# Designing a minibinder against a bacterial VOC domain protein

This site on a bacterial VOC domain-containing protein poses a mixed chemical problem: its aromatic and aliphatic side chains lie among charged and polar ones. A binder must cover the greasy surfaces while accommodating their polar neighbours. All structures and outcomes here are model predictions, and experiments might show different effects.

Target sequence: MKYTCTVIAVADIKTARKFYEDLFGLEVFQDYGRNIAFTCGLALQQDFDWLVNLPKEKVLKKSNNAEIVFEEQDFDGFLRRLEEYPDMEYLGEVIEHSWSQRVIRFYDPDGHIIEVGEDMKMVIKRFLASGMTMEEISVKMDASVEDLTKLLDSECMVDE

Starting binder: HRRRRRRSGSETKENRKLKKKLLKEMKKLISQIRKKLAKMDDDSEEYYLARLSVVMASYEVAYLEDHPDNVDDEEIEYAQNAVDQLEQVLESL

Structure prediction before any mutation:
């Protein structure tokens, strides 16, 4: 068994492609016209009702039963970029989880839920820059110093 | 809501001819890739990507055949994209 991609229904492949390229920087891996796959494993399908042999009304917008999740290294910068989309439909305001990760949720052009959350290494780095010790961060994020250290070290090659 | 421009008879005839050409080309490329797949190890990344290309392009062929009167410029663009993708896959094999 090999997981290959998740396919989401889109009304207009050009509009959906532009949205994901412009907002998230996704790269097209394969383009079959009404079906486009990004390198990350997300795929867009125009005429999804035809593909799966369902009536158009059974392909539900805003079904609210799944979400597409991204992590953002510059969360405040991403929030500023969202201002370029005045018609964006938000599920709610920015929230902060009990482990101090900020997230925002909104709909894509076709009513799929998107979640964008802070990269957890950047949350730790932000607390360090504010003068917190690893032990203070451990209490605040409810994670061991060992686990927080592993998260920071996961990009040693990138930090060089 | 914008009113759609009425197409000339010559544009529709040209797109119908081009659609037939692209359908033939897709089927030809699919057949060529299938022949290469029959000689490949079925556990390679190249095999998997070529297998996927055949499946996805076969769906485009099926869509075009299910909708014989759809010959607008958008349909031609989608068919051309599928041909281009199949050509890239075949060249990589």
């Amino acid at each position: 068994m090999k997981y290959t991609c998740t396919v989401i229904a889109v009304a207009d492949i050009k509009t959906a492609r532009k949205f994901y390229e412009d907002l998230f920087g996704l790269e097209v891996f394969q383009d079959y016209g009404r079906n486009i796959a990004f390198t990350c494993g997300l795929a867009l399908q125009q005429d999804f009702d035809w593909l799966v042999n369902l009536p158009k009304e059974k392909v539900l917008k805003k079904s609210n039963n799944a979400e597409i999740v991204f992590e953002e290294q510059d969360f405040d910068g991403f929030l500023r970029r969202l201002e370029e989309y005045p018609d964006m439909e938000y599920l709610g305001e920015v929230i902060e989880h009990s482990w101090s990760q900020r997230v925002i949720r909104f709909y894509d052009p076709d009513g799929h839920i998107i979640e964008v959350g802070e990269d957890m290494k950047m949350v730790i780095k932000r607390f360090l820059a504010s003068g917190m010790t690893m032990e203070e961060i451990s209490v605040k994020m409810d994670a061991s110093v060992e686990d927080l250290t592993k998260l920071l070290d996961s990009e040693c090659m990138v930090d060089e | 809501h914008r009113r759609r421009r009425r197409r000339s008879g010559s544009e529709t005839k040209e797109n119908r001819k081009l659609k037939k050409k692209l359908l033939k080309e897709m089927k030809k490329l699919i057949s060529q890739i299938r022949k290469k797949l029959a000689k490949m190890d079925d556990d390679s990344e190249e095999y998997y990507l070529a297998r996927l290309s055949v499946v996805m392009a076969s769906y485009e062929v099926a869509y075009l055949e299910d909708h014989p009167d759809n010959v607008d410029d958008e349909e031609i663009e989608y068919a051309q994209n599928a041909v281009d993708q199949l050509e890239q896959v075949l060249e990589s094999l």

The 93-residue binder meets the target mainly through helices 2 and 3. Each variant edits the reference, the best design so far, and is compared with it. Edits always concern binder residues.

## Variant 1

Problem: What does Tyr48→Phe do in helix 2?

Solution: It is predicted to be neutral, and the reference stays. Either ring lies against target Lys2 and Thr4, so the hydroxyl seems dispensable here.

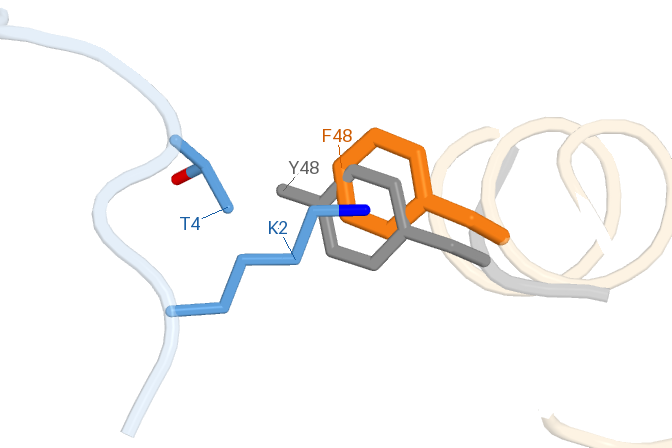
Tyr48→Phe beside target Lys2 and Thr4, with the old side chain gray, the new one orange and target residues blue. Dashes in these pictures mark polar contacts in a single prediction; the description keeps to bonds found in a majority of the models.

## Variant 2

Problem: How do Ser53→Ile, Tyr59→Val and Tyr63→Val fare in helix 2?

Solution: They are predicted to be highly deleterious and are dropped. Originally, Ser53 meets target Tyr32, Tyr59 meets Trp50 and Leu51, and Tyr63 meets Arg34, Asp47 and Trp50. The variant has no reliable modelled placement, so its contacts cannot explain the loss.

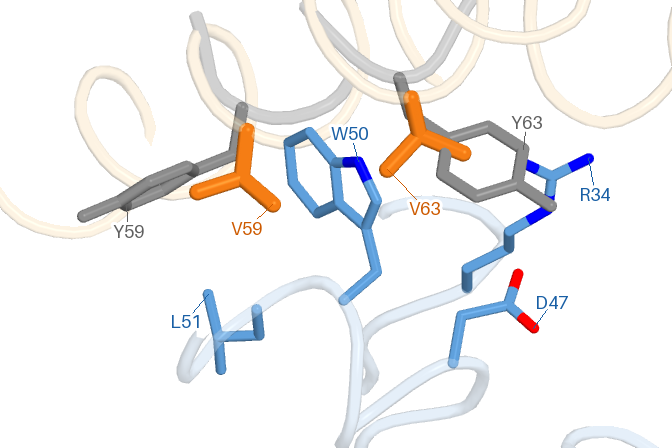
Tyr63→Val and Tyr59→Val with target Arg34, Asp47, Trp50 and Leu51.

## Variant 3

Problem: What follows from Glu60→Tyr in helix 2?

Solution: The edit is predicted to be neutral and is not kept. A salt bridge to target Arg34 gives way to packing against Tyr32. The binder also shifts, gaining and losing contacts elsewhere, perhaps in an even trade.

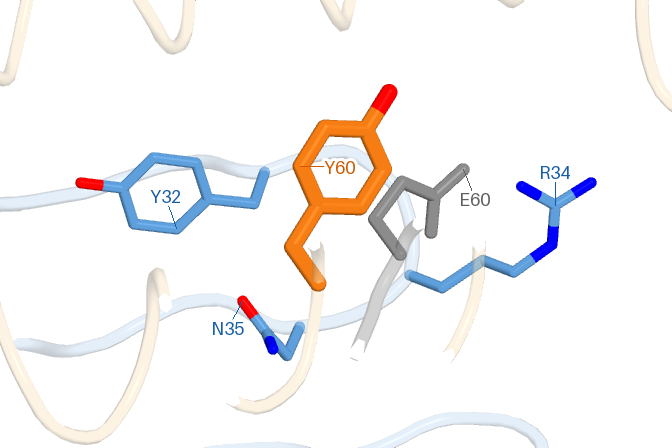
Glu60→Tyr with target Tyr32, Arg34 and Asn35.

## Variant 4

Problem: What happens with Ala62→Trp in helix 2 and Gln85→Asn in helix 3?

Solution: The pair is predicted to weaken binding greatly and is discarded. Position 62 still touches target Trp50, but binder Tyr59 no longer does, possibly through crowding. The shorter Asn85 keeps a hydrogen bond to the target's Asp31 backbone but loses Tyr32. Either edit could be responsible.

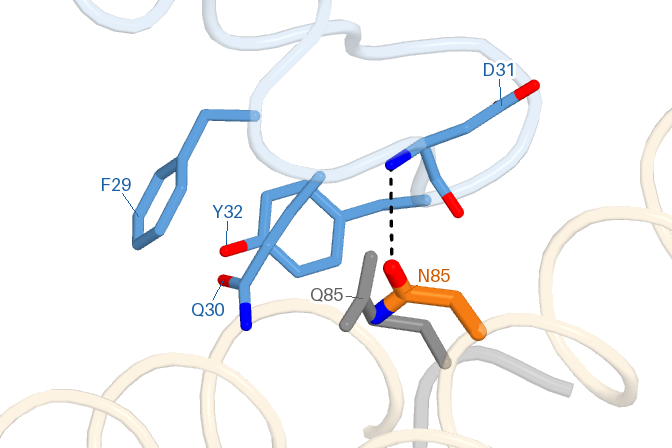
Gln85→Asn with target Gln30, Asp31 and Tyr32.

## Variant 5

Problem: What does Tyr78→Phe do in helix 3?

Solution: It is predicted to be beneficial and becomes the reference. The ring still rests against target Ile13, Gly33, Arg34 and Gln46. The hydroxyl's hydrogen bond to Gln46 disappears, and binder Glu74 forms one instead. Removing the hydroxyl may free Gln46 for a better partner while preserving the packing.

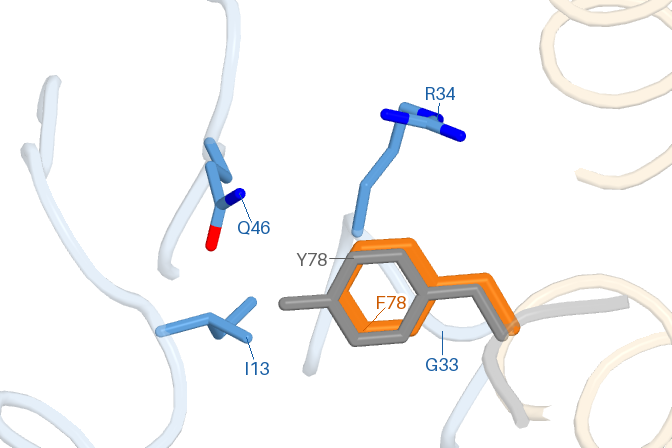
Tyr78→Phe with target Ile13, Gly33, Arg34 and Gln46.

## Variant 6

Problem: How do Glu74→Arg, Glu75→Ser and Phe78→Ala fare in helix 3?

Solution: This variant is far inferior by the score, so the reference stands. Arg74 turns repulsion from target Asp12 into a salt bridge but loses the bond to Gln46. Ser75 replaces a salt bridge to target Arg34 with a hydrogen bond, and Ala78 reaches only Gly33. These losses plausibly outweigh the improved charge pairing.

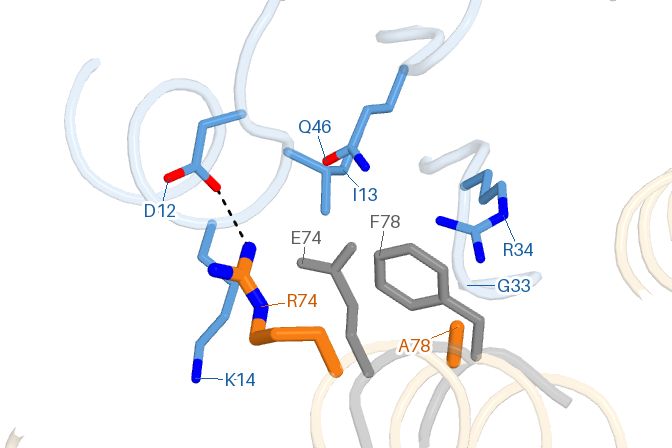
Phe78→Ala and Glu74→Arg with target Asp12, Ile13, Gly33, Arg34 and Gln46.

## Variant 7

Problem: What follows from Tyr48→Trp and Tyr63→Gln in helix 2?

Solution: They are predicted to be very harmful and are dropped. Trp48 keeps target Lys2 but loses Thr4. Gln63 preserves the reference's hydrogen bond to target Asp47 without packing against it. Binder His67 loses target Trp50, and Glu74 and Phe78 lose Gln46, suggesting a wider disturbance.

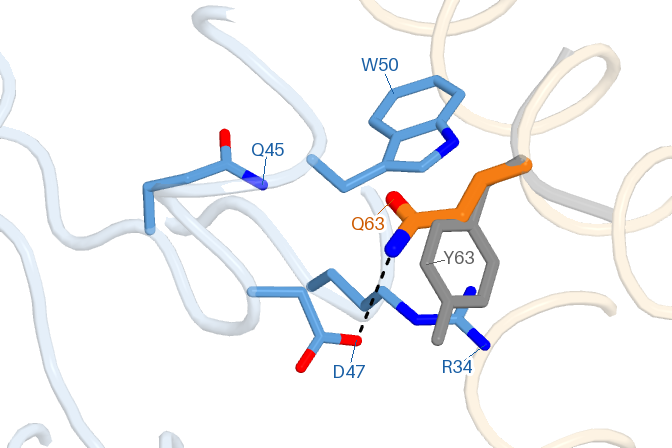
Tyr63→Gln with target Arg34, Asp47 and Trp50.

## Variant 8

Problem: What happens with Ile33→Leu in helix 1 and Leu52→Phe in helix 2?

Solution: The pair is predicted to strengthen binding, and both edits enter the reference. Leu52 only grazes target Gln30, whereas Phe52 spreads across Cys5, Phe29, Gln30 and Ala37. Position 33 has no lasting target contact either way. The ring's coverage of a largely nonpolar patch is the likelier cause, though it is not tested alone.

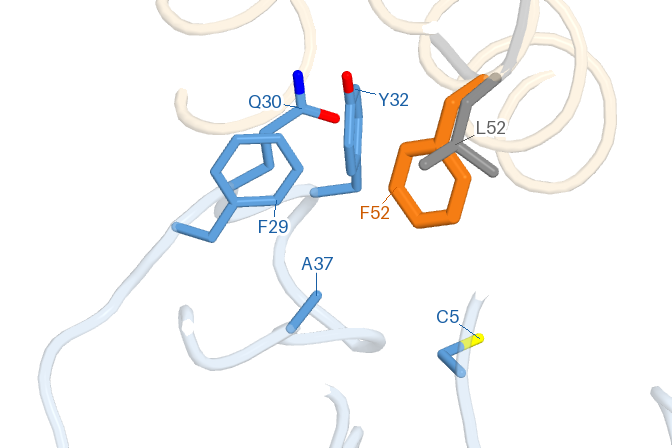
Leu52→Phe with target Cys5, Phe29, Gln30 and Ala37.

## Variant 9

Problem: What does Ser53→Gly do in helix 2?

Solution: It is predicted to be harmless but no better, leaving the reference unchanged. Serine's hydrogen bond to target Tyr32 goes. Possibly in compensation, binder Leu86 meets Tyr32, and the Leu49 backbone hydrogen-bonds to target Gln30.

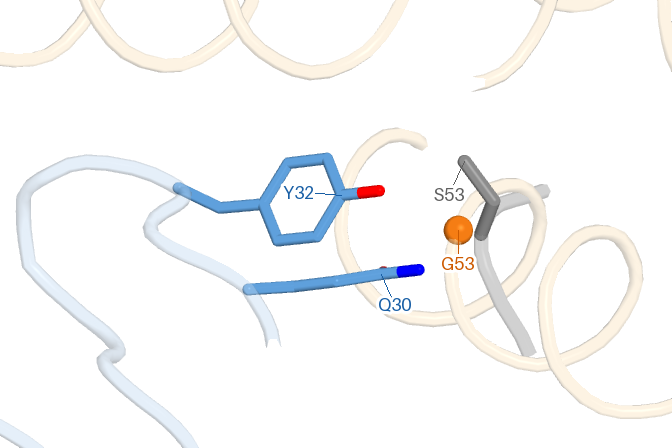
Ser53→Gly with target Gln30 and Tyr32.

## Variant 10

Problem: How do Phe52→Glu and Met56→Pro in helix 2 fare with Phe78→Trp in helix 3?

Solution: The combination is inferior by the score and is set aside. Charged Glu52 abandons the phenylalanine's patch for target Thr4. Pro56 keeps target Tyr32, loses Asn35 and may strain the helix. Trp78 retains its predecessor's partners, although binder Glu74 loses target Gln46. Each edit could contribute.

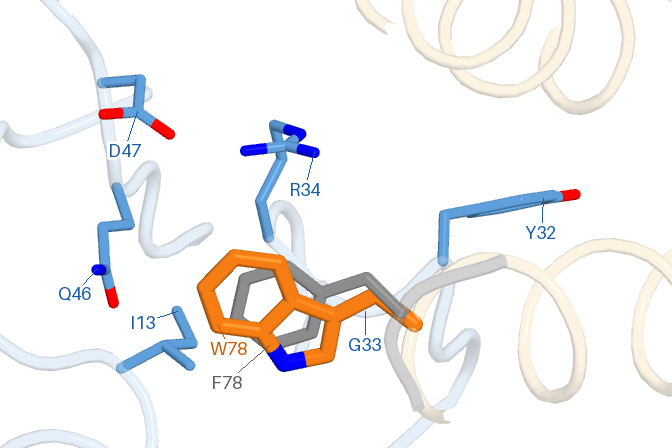
Phe78→Trp with target Ile13, Gly33, Arg34 and Gln46.

## Variant 11

Problem: What follows from Arg2→Trp in the N-terminal loop and Glu77→Gln in helix 3?

Solution: Together they are predicted to be neutral, and neither is kept. Arg2 only brushes target Gln46, while Glu77 forms a salt bridge with Lys14. Neither replacement makes steady contact, suggesting that both interactions are peripheral.

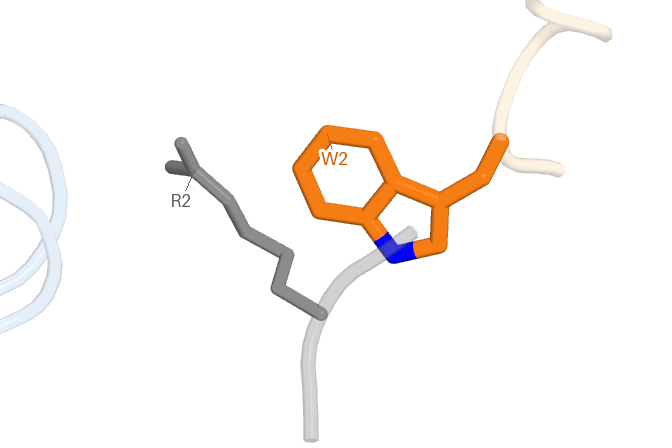
Arg2→Trp, with the old binder laid onto the new pose and no target residue close enough to draw.

## Variant 12

Problem: What happens with Asp66→Glu in helix 2 and Glu75→Asp and Phe78→Tyr in helix 3?

Solution: They are predicted to weaken binding sharply, so the reference stays. Position 66 still hydrogen-bonds to target Trp50, and position 75 still pairs with Arg34. Tyr78 reclaims target Gln46 from binder Glu74, reversing variant 5, while Phe52 loses target Phe29. The hydroxyl is suspect, but the altered acid lengths may also matter.

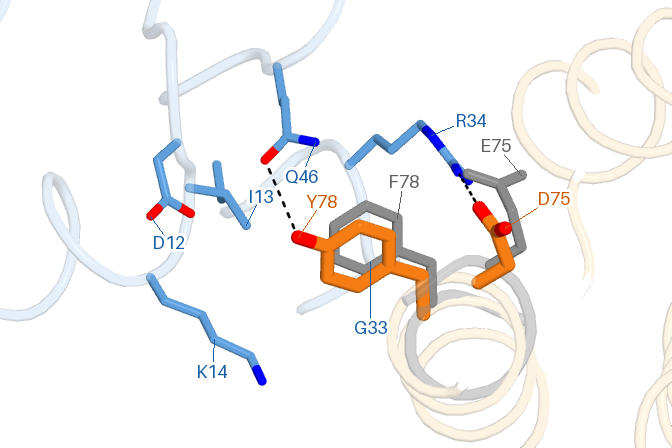
Phe78→Tyr and Glu75→Asp with target Ile13, Gly33, Arg34 and Gln46.

## Variant 13

Problem: What does Tyr63→Glu do in helix 2?

Solution: It is predicted to be strongly deleterious and is discarded. Glutamate gains a salt bridge to target Arg34, but its charge sits near Asp47, with which tyrosine forms a hydrogen bond. Neighbouring contacts with target Trp50 and Gln46 vanish, as with Gln63. Since both replacements disturb these contacts, losing the ring probably matters alongside repulsion.

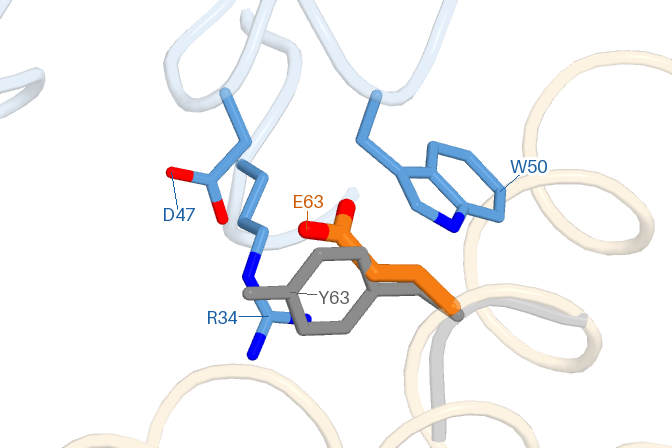
Tyr63→Glu with target Arg34, Asp47 and Trp50.

## Variant 14

Problem: How do Leu49→Val, Met56→Trp and Tyr59→Ala fare in helix 2?

Solution: This variant is superior by the score, and all three edits join the reference. Trp56 keeps methionine's target partners, Tyr32 and Asn35, and adds Cys5, Val7 and Leu51. Ala59 gives up Leu51 and scarcely reaches Trp50, perhaps making room for the indole. Val49 retains target Phe29 and hydrogen-bonds to Gln30 through its backbone, while binder Tyr48 gains contacts with Thr4 and Phe29. Broader nonpolar packing is a plausible explanation, but no edit is isolated.

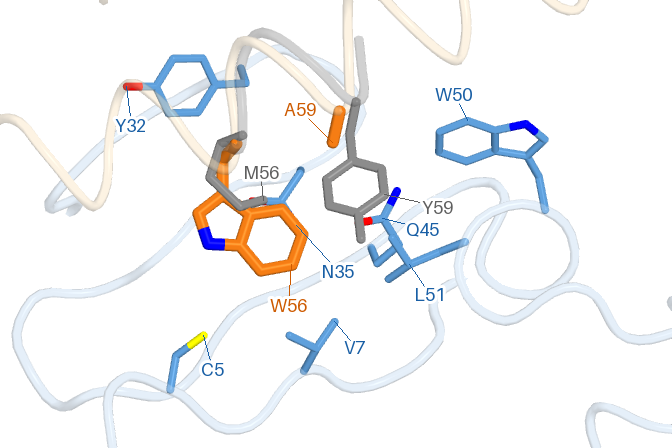
Met56→Trp and Tyr59→Ala with target Cys5, Val7, Tyr32, Asn35, Trp50 and Leu51.

## Variant 15

Problem: What follows from Ser53→Tyr and Glu60→Ala in helix 2?

Solution: The pair is predicted to be severely harmful and is dropped. In the reference, Ser53 hydrogen-bonds to target Gln30 and Tyr32, and Glu60 pairs with Arg34. No dependable pose emerges to show what replaces these contacts. Crowding at position 53 would fit this result, variant 2 and the tolerance of glycine, but remains an inference.

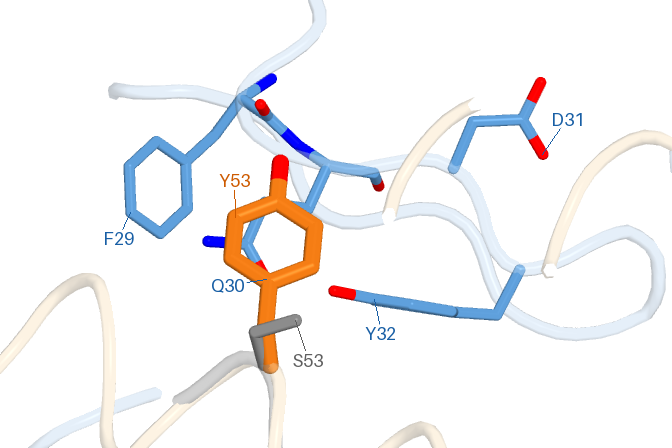
Ser53→Tyr, laid onto the earlier design's pose, with target Phe29, Gln30, Asp31 and Tyr32.

## Variant 16

Problem: What does Glu77→Gln do alone in helix 3?

Solution: It is predicted to be neutral, and the reference stands. The salt bridge to target Lys14 disappears, while binder Asn81 gains a hydrogen bond to target Asp31. As in variant 11, the bridge appears expendable.

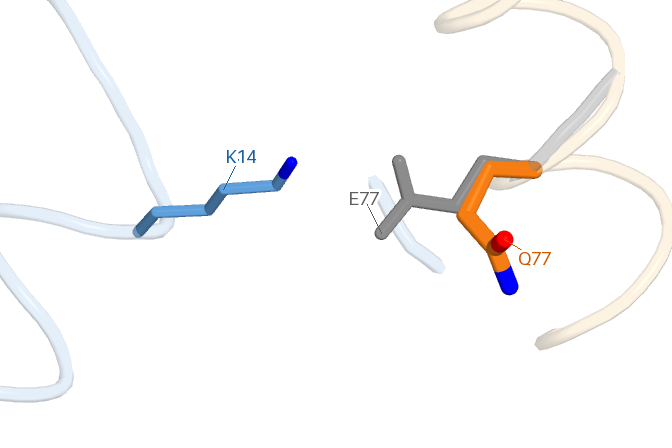
Glu77→Gln with target Lys14.

## Variant 17

Problem: What happens with Glu77→Gln, Asn81→Tyr and Gln85→Ile in helix 3?

Solution: They are predicted to weaken binding substantially and are not kept. Gln77 again loses target Lys14, Tyr81 trades Asp31 for Tyr32, and Ile85 cannot maintain glutamine's hydrogen bond to the Asp31 backbone. Helix 2 also loses contacts with target Thr4 and Gln30. Because Glu77→Gln alone is neutral, suspicion falls on the two less polar replacements.

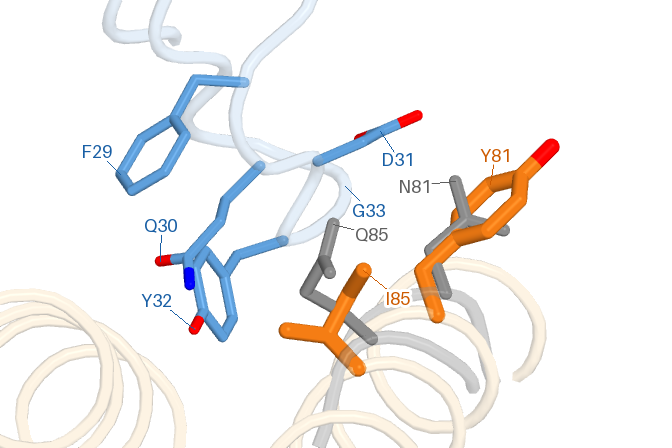
Gln85→Ile and Asn81→Tyr with target Gln30, Asp31, Tyr32 and Gly33.

## What this target wants

The best design is variant 14, carrying Ile33→Leu, Leu49→Val, Leu52→Phe, Met56→Trp, Tyr59→Ala and Tyr78→Phe. It is far superior to the start by the score, with a confidently predicted interface.

Final binder: HRRRRRRSGSETKENRKLKKKLLKEMKKLISQLRKKLAKMDDDSEEYYVARFSVVWASAEVAYLEDHPDNVDDEEIEFAQNAVDQLEQVLESL

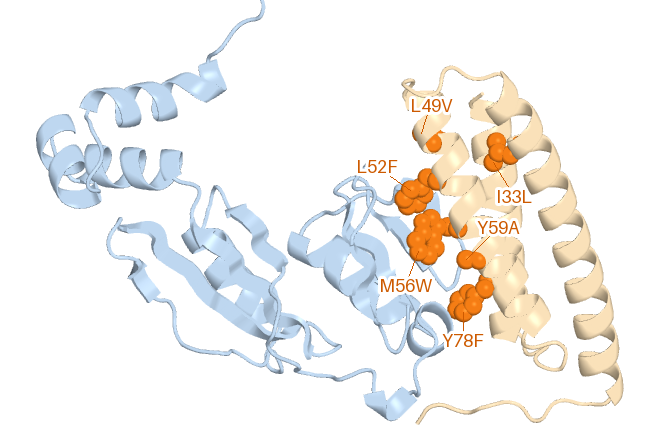
The final complex, with the target pale blue, the binder pale orange and side chains that differ from the start as orange spheres.

The predictions favor aromatic anchors on the binder: Phe52 against target Cys5, Phe29 and Ala37; Trp56 against Val7, Tyr32 and Leu51; Tyr63 among Arg34, Asp47 and Trp50; and Phe78 against Ile13, Gly33, Arg34 and Gln46. Single edits support positions 63 and 78, whereas the evidence for 52 and 56 comes from combinations.

Around these anchors, the favored designs keep binder position 53 small, pair Ala59 with Trp56, and retain polar partners: Glu74 for target Gln46, Glu75 for Arg34, and Asn81 and Gln85 near Asp31. Binder positions 48, 60 and 77 tolerate some change.

The predictions argue against an acid at binder position 63, a hydroxyl on ring 78 and, more tentatively, bulk at 53 or 62. They give little reason to sacrifice aromatic packing for an extra salt bridge.